The target is a DUF3990 domain-containing protein from Bacteroidales.

Target sequence: MQKEWGDIGMTLYHGTNADFDRISLTIGQRHKDFGRGFYLTPDRKTSVRMAQKKARLFGGTPTLITYELDKAALTSDLKIKRFPKTATVEWLLFIDANRDRKYDLPIHDYDIIIGPIANDGVVLQLTNYREGIYSPEEAARLLQDRYLDQQYYFGTERALRFLHKTNVEIV

Starting nanobody (VHH), numbered sequentially along the chain: QLQLVESGGGLVQAGGSLRLSCTASGSTFVMGWFRQGPGKEREFVASILLFDGDTYYVDSVKGRFTISRDNAKNTLYLQMNSLKSEDTAVYYCAAIGVGPGSSGLHWGKGTRVTVSS

This is the structural model for those sequences.
């Protein structure tokens, strides 16, 4: 049964250890799945776990920030990359390249990337690939039946203009 | 180890065109061009993702340069039109290979482009 929420935008969550008024695209870690940027997930439960993890590891207060993504972003001139919800060779190679700790230069200029989140099992297979234990095809095959949480990456200021904060709560 | 061999550099007048090529010795996931002008640091020019052909360009070359690839020849191209003196540089092919230990960028030796007025 479809909900009666008509014109509301897509609801996305950010789990963190402190609230903030302004999203910074230049402060975050460079060696994340899709590179330096702002990461949201449509799964509230996953974001709550991330907020609690960050607060345990880095101090602060486990904080869930809710954003609405204006659906106009999806029909705009933004450059959007969408991976399948399951692990693929393309996704693995893409996240491996972005997570490289050697000096990296940007390999993409996407405004928004939508795709799976690399969990610990994915990171293990990436390590096995890097060390020559598995081909990228073997690594993807070992992950193909695994459910993976999803994330939305925002890499540019023009993409951020489609995001509107709607709530902040302690979790 | 992934080897990258560039060709096609030369002297060209402003407003002219030139096509660079780069042949890779193995499978790649992303290929691209960087350049280093006199007294400058190496800068990104353009790249192409090999699975779906998505491209991106530094702003200064958008509309003038086109990156493309011939998968059968494992060869990357950079078509450079409407060349300007500021495009004078050594152009380097770069790639991330597919396979164990292929993280990071691998570089060619470069090919020189000189744009005269």
């Amino acid at each position: 049964m479809q909900k009666e929420w008509g014109d509301i935008g897509m609801t996305l969550y950010h789990g963190t250890n402190a609230d903030f008024d302004r999203i910074s695209l230049t402060i975050g870690q460079r060696h994340k799945d899709f590179g330096r940027g702002f990461y949201l997930t449509p799964d509230r439960k996953t974001s709550v776990r991330m907020a609690q993890k960050k607060a345990r590891l880095f101090g602060g207060t486990p904080t869930l920030i809710t954003y609405e993504l204006d659906k106009a972003a999806l029909t705009s001139d933004l450059k959007i990359k969408r991976f399948p919800k399951t692990a693929t060779v393309e996704w693995l190679l893409f996240i491996d390249a972005n997570r490289d700790r050697k000096y990296d230069l940007p390999i993409h200029d996407y405004d928004i990337i939508i795709g799976p989140i690399a969990n610990d099992g994915v990171v293990l297979q990436l390590t096995n690939y890097r060390e020559g234990i598995y081909s990228p095809e073997e690594a993807a095959r070992l992950l193909q039946d695994r459910y993976l949480d999803q994330q939305y990456y925002f890499g540019t200021e023009r993409a951020l203009r489609f995001l509107h904060k709607t709530n902040v709560e302690i979790v | 180890q992934l080897q990258l061999v560039e060709s096609g550099g030369g002297l060209v007048q402003a407003g002219g065109s030139l096509r660079l090529s780069c042949t890779a010795s193995g499978s790649t996931f992303v290929m691209g061009w960087f350049r280093q002008g006199p007294g400058k640091e190496r800068e990104f020019v353009a790249s192409i993702l090999l699975f779906d052909g998505d491209t991106y360009y530094v702003d200064s070359v958008k509309g003038r340069f086109t990156i493309s690839r011939d998968n059968a020849k494992n060869t990357l191209y950079l078509q450079m039109n409407s060349l300007k003196s500021e495009d004078t540089a050594v152009y380097y092919c770069a790639a991330i290979g597919v396979g164990p230990g292929s993280s990071g960028l691998h570089w060619g030796k470069g090919t020189r482009v000189t744009v005269s007025s």

All structures and binding outcomes here are computational predictions, and none has been measured.

The first candidate makes the binder substitution L105Q, and the predicted effect is positive. The leucine has no steady partner, whereas glutamine lies against target Y103 and L105 and hydrogen-bonds to target D104 and the backbone of D104 and L105. An amide probably suits the exposed polar groups of this loop. Binder V30 and F44 also gain contact with the loop, and this becomes the current lead.

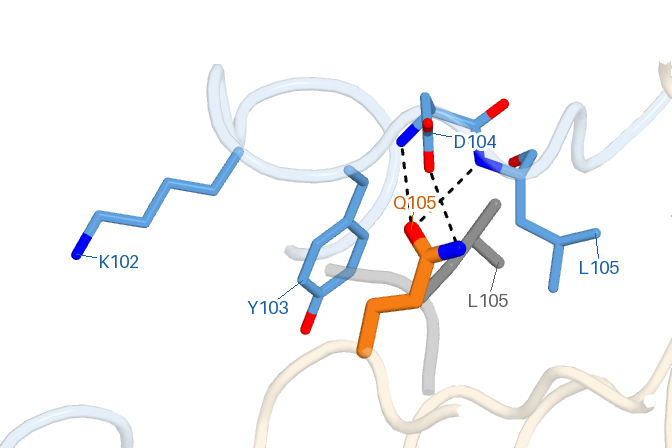
L105Q beside target K102, Y103, D104 and L105, with the old side chain gray, the new one orange and target residues blue. Here and below, any dashes link polar atoms that lie close in one sampled model; the text follows the consensus of the predictions, so the two can differ.

G32D, I96V and P100L together are predicted to destabilize the complex greatly. In the current lead, G32 grazes target L105, I96 rests on target A97 and Y103, and P100 meets target G132. The candidate cannot be placed reliably, so no new contacts show which substitution is responsible.

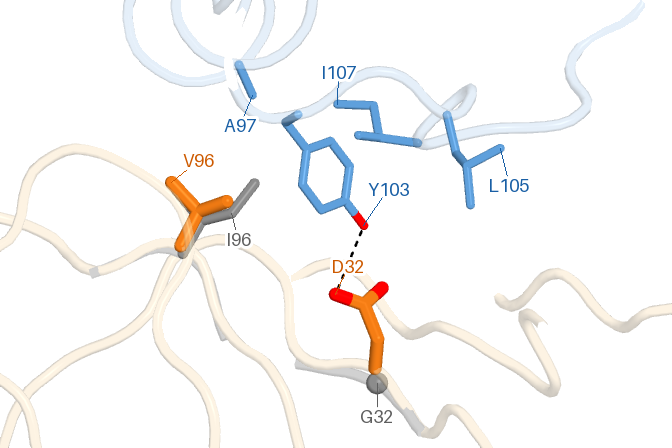
I96V and G32D with target A97, Y103, L105 and I107.

The combination of I96P, V98A and G99V is predicted to be harmful. Proline keeps target Y103 but loses A97, alanine keeps target L93 but loses P136, and V99 only brushes target Y129, as glycine does. Binder Q105 also loses its bond to the target D104 backbone. Thinner packing may explain the decline, though the substitutions cannot be separated.

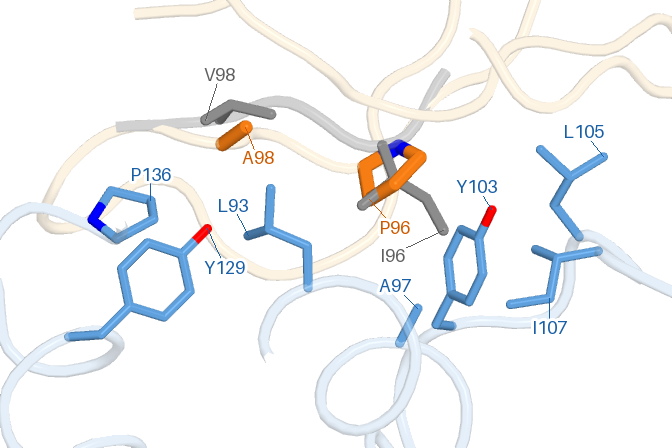
V98A and I96P among target L93, A97, Y103 and P136.

For L49I alone, the predicted effect is strongly negative. Leucine lies against target Y110, while isoleucine meets target I107 instead. Binder D54 also loses its packing with target Y110, and binder Y56 with target P106. Branching closer to the backbone seems to unsettle this patch even at the same side-chain size, so L49 stays.

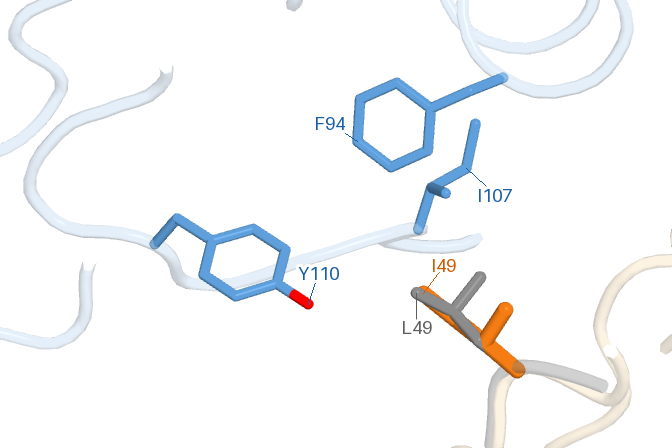
L49I near target F94, I107 and Y110.

A candidate carrying S47V, F51R and Q105W is predicted to be very harmful. Valine lacks the hydroxyl available to S47 for its bond to the target P106 backbone. Arginine puts a charge where F51 covers target V89, E90 and L93, and tryptophan replaces the loop-binding amide. Any of these could matter, but there is no dependable pose to inspect.

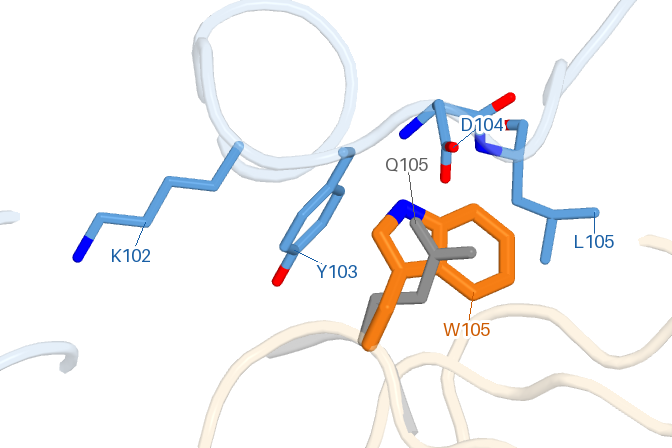
Q105W laid onto the earlier design's pose, with target K102, Y103, D104 and L105.

D54N is predicted to stabilize the complex. Aspartate touches and hydrogen-bonds to target Y110; asparagine keeps the packing but bonds to target K79 and D109 instead. A neutral amide can both donate and accept hydrogen bonds, which likely suits a site beside an acidic residue better than a carboxylate does. The current lead now carries L105Q and D54N.

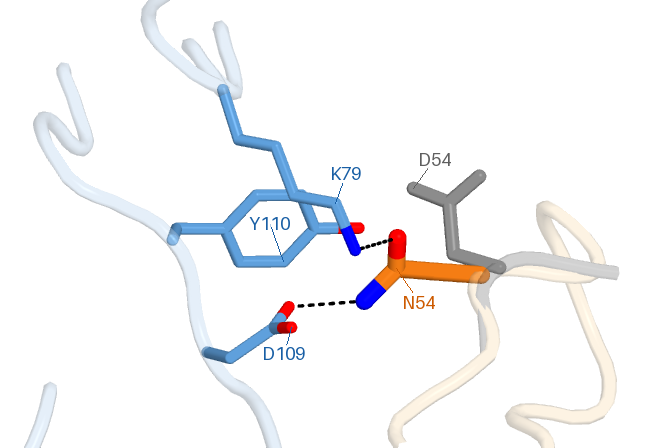
D54N with target K79, D109 and Y110.

Adding F29L, V98T and S103R has a positive predicted effect. Where serine has no lasting contact, R103 forms salt bridges with target D96 and D100 and lies along target Y129 and R130, despite the latter's like charge. L29 retains target L93 but gives up F94 and A97. T98 keeps target L93, loses P136 and makes a backbone hydrogen bond to Y129.

Elsewhere, binder A94 gains target L105 and binder I96 gains target I107, while binder L49, G99 and P100 lose their links to target I107, Y129 and G132, respectively. The salt bridges are a plausible source of the gain, but S103R is not tested alone. All three substitutions enter the current lead.

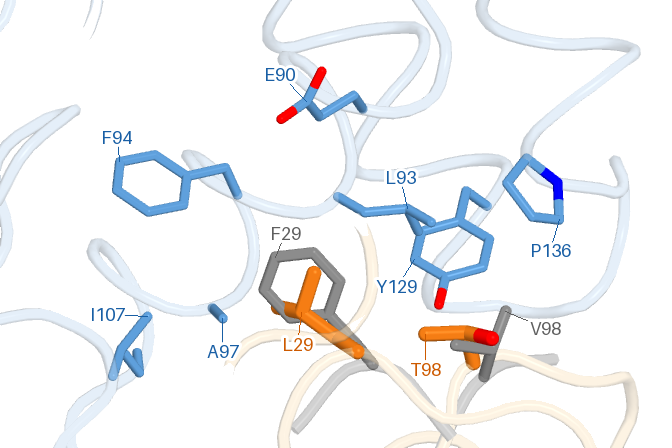
F29L and V98T near target L93, F94, A97, Y129 and P136.

Q105Y is predicted to destabilize the complex. Glutamine bonds to the backbone of target D104 and L105. Tyrosine lies against target Y103 and L105 but keeps only the L105 bond, and binder A94 loses contact with target L105. Aromatic packing apparently does not make up for the amide's fit, so Q105 stays.

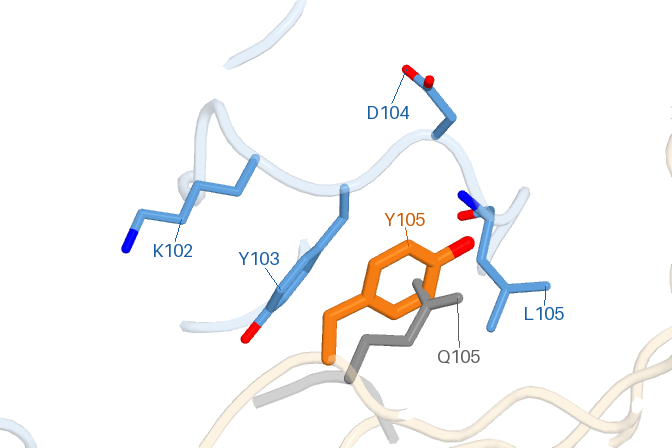
Q105Y beside target K102, Y103, D104 and L105.

With L49K, T98I and Q105E, the predicted effect is strongly negative. No trustworthy pose emerges, so any explanation rests on the old contacts. Lysine brings charge to where L49 meets target F94 and Y110, and glutamate puts an acid beside target D104. Either could be costly, while the share of T98I, next to target L93 and Y129, is unresolved here.

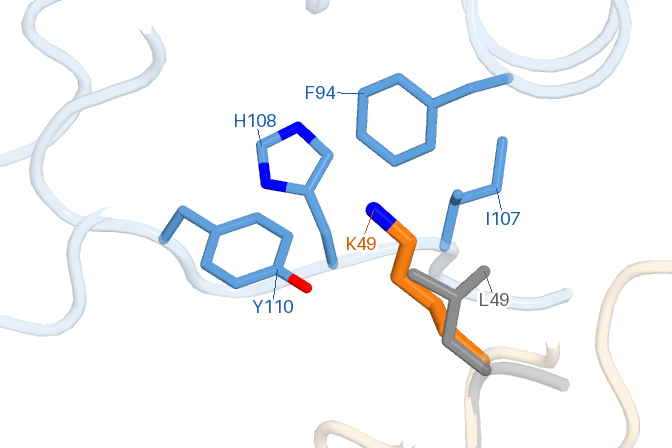
L49K laid onto the earlier design's pose, with target F94, I107, H108 and Y110.

S102E is predicted to be harmless but brings no clear gain. Neither serine nor glutamate holds a contact with the target, which probably explains why the added charge matters little. The current lead keeps S102.

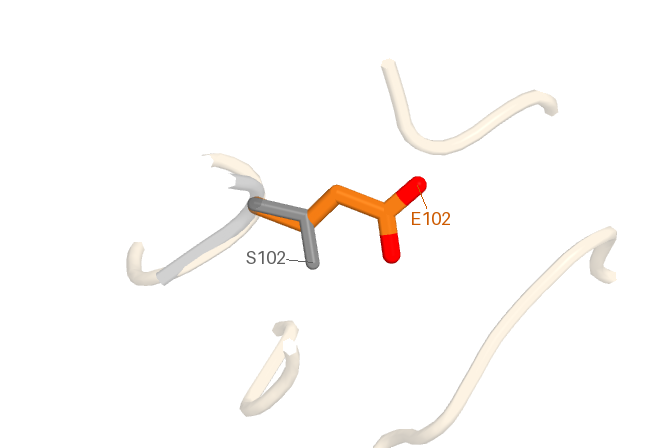
S102E, with no target residue close enough to be drawn.

Together, V30F, F51K and I96M are predicted to destabilize the complex severely. In the current lead, V30 sits against target L105 and I107, I96 against target Y103 and I107, and F51 against target E90 and L93. Crowding at the loop or loss of the ring on the helix could be responsible, but the candidate's placement is too uncertain to tell.

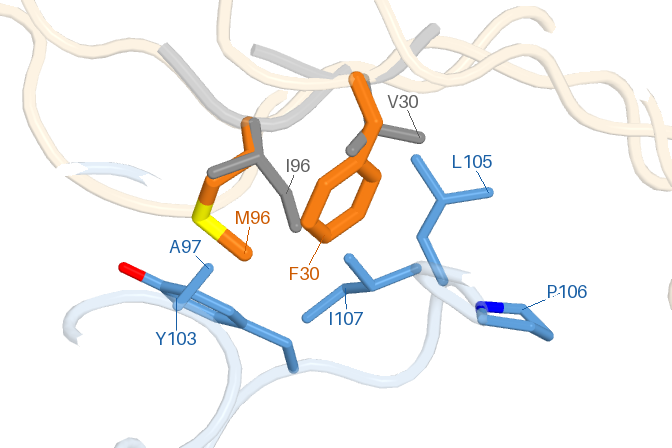
V30F and I96M laid onto the earlier design's pose, near target Y103, L105 and I107.

The candidate with L29F, F51D and Q105E is predicted to be very harmful. The binder adopts a different pose: F29 meets target M50 and K54 instead of L93, D51 trades target E90 and L93 for a salt bridge with K54, and E105 leaves its loop to skim target L57. Repulsion of the new acids by target E90 and D104 may disfavor the original site.

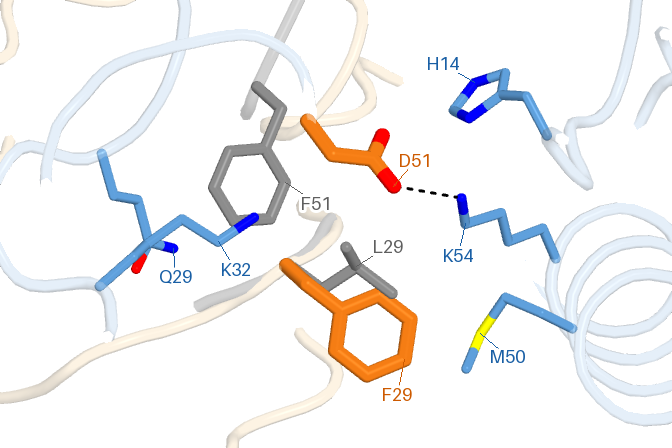
F51D and L29F with the old binder laid onto the new pose, near target M50 and K54.

Combining L29F, L49I and T98I gives a negative predicted effect. F29 regains target F94 and A97, and I98 reaches target P136 but lacks the bond to Y129. I49 exchanges target Y110 for I107, and binder N54 loses its bond to target D109. The earlier L49I result makes that substitution a suspect, and the current lead stands.

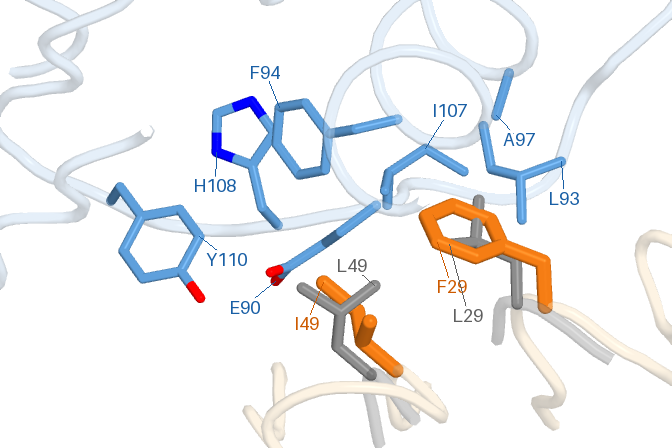
F29 and I49, from L29F and L49I, among target L93, F94, A97, I107 and Y110.

On its own, T98I leaves predicted stability about the same. Like threonine, isoleucine touches target L93 and makes a backbone bond to target Y129, so the hydroxyl appears dispensable. This suggests that T98I alone does not account for the earlier losses. T98 is retained.

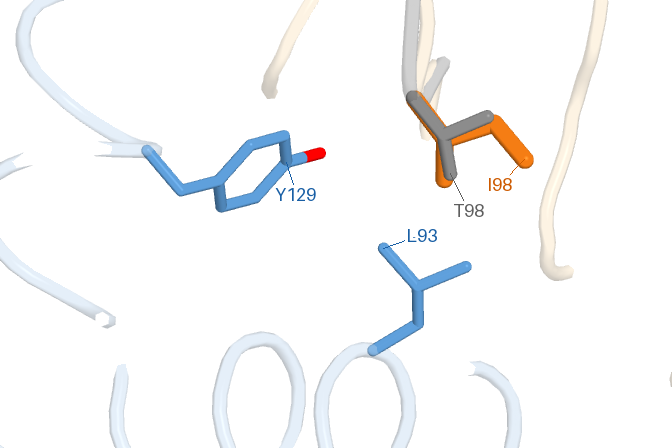
T98I with target L93 and Y129.

The predicted effect of F51Y is neutral. Both rings rest on target E90 and L93, and the added hydroxyl finds no new partner. The ring itself seems to be what this helix accommodates, and F51 remains.

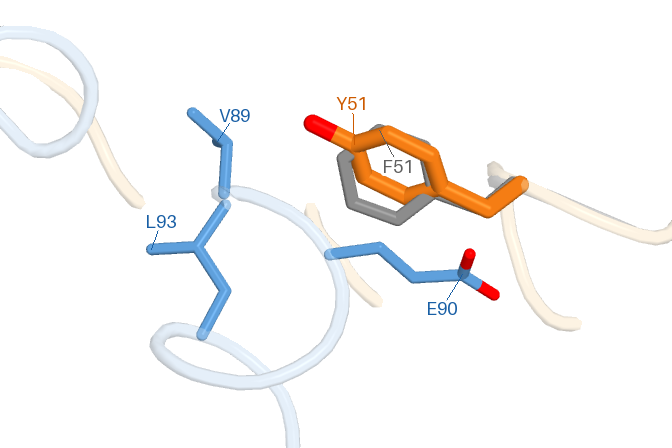
F51Y beside target V89, E90 and L93.

I96Q is predicted to make little difference. Glutamine keeps target Y103, adds a backbone hydrogen bond with it, and swaps target I107 for A97. Binder V30, S47 and Q105 gain contacts with the target loop, while binder A94 loses target L105. These changes may offset one another, and the substitution is not carried forward.

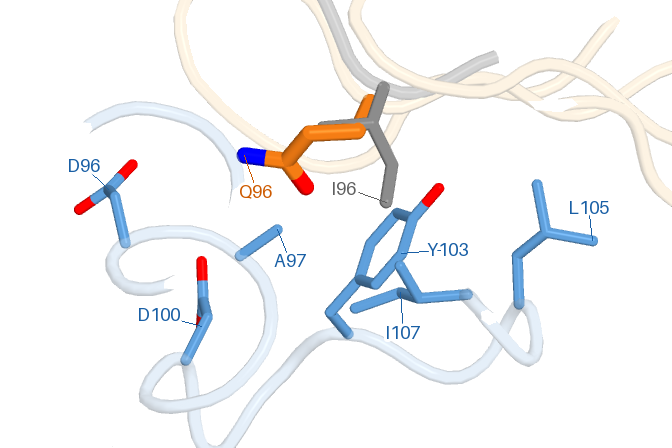
I96Q near target A97, Y103, L105 and I107.

T55Q is predicted neither to stabilize nor to destabilize the complex appreciably. Both residues bond to target K79 through the backbone, so the side chain probably matters little. The current lead keeps T55.

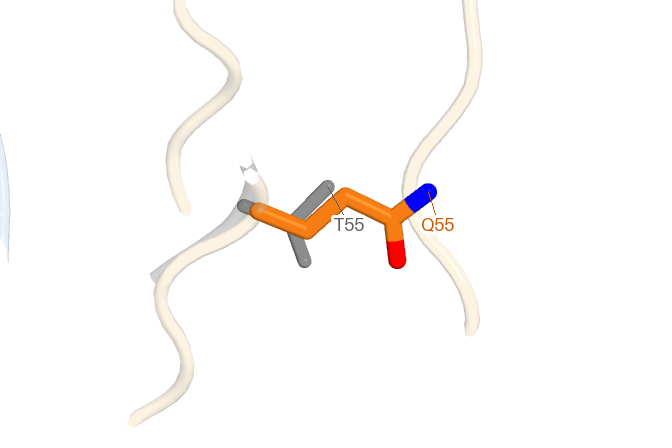
T55Q, with no target residue near enough to be shown.

The best design overall carries F29L, D54N, V98T, S103R and L105Q. It is predicted to form a far more stable complex than the starting nanobody, with a confidently modelled interface.

Final sequence: QLQLVESGGGLVQAGGSLRLSCTASGSTLVMGWFRQGPGKEREFVASILLFDGNTYYVDSVKGRFTISRDNAKNTLYLQMNSLKSEDTAVYYCAAIGTGPGSRGQHWGKGTRVTVSS

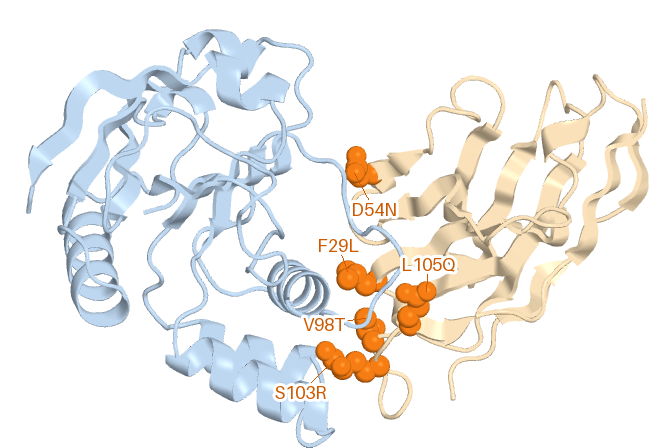
The whole final complex, with the target pale blue, the binder pale orange and side chains that differ from the start as orange spheres.

The predictions favor a binder that grips the target loop from Y103 to Y110 with both packing and hydrogen bonds. Binder V30, F34, F44 and Y56 supply nonpolar surface, while S47 and Q105 bond to the loop's backbone. Around target Y110, the preference is for leucine at binder position 49 and a neutral amide at 54 that reaches target K79 and D109. Along the target helices, the favored design places an aromatic ring at 51 and L29 and T98 against target L93, with R103 reaching target D96 and D100, although the substitutions at 29, 98 and 103 show their benefit only as a group.

Binder positions 55, 96, 98 and 102 tolerate the single substitutions tried. The predictions argue against isoleucine at 49 and tyrosine at 105. Less certainly, because the evidence comes from combinations, they also discourage charge at binder positions 32, 49, 51 and 105 and extra bulk at 30.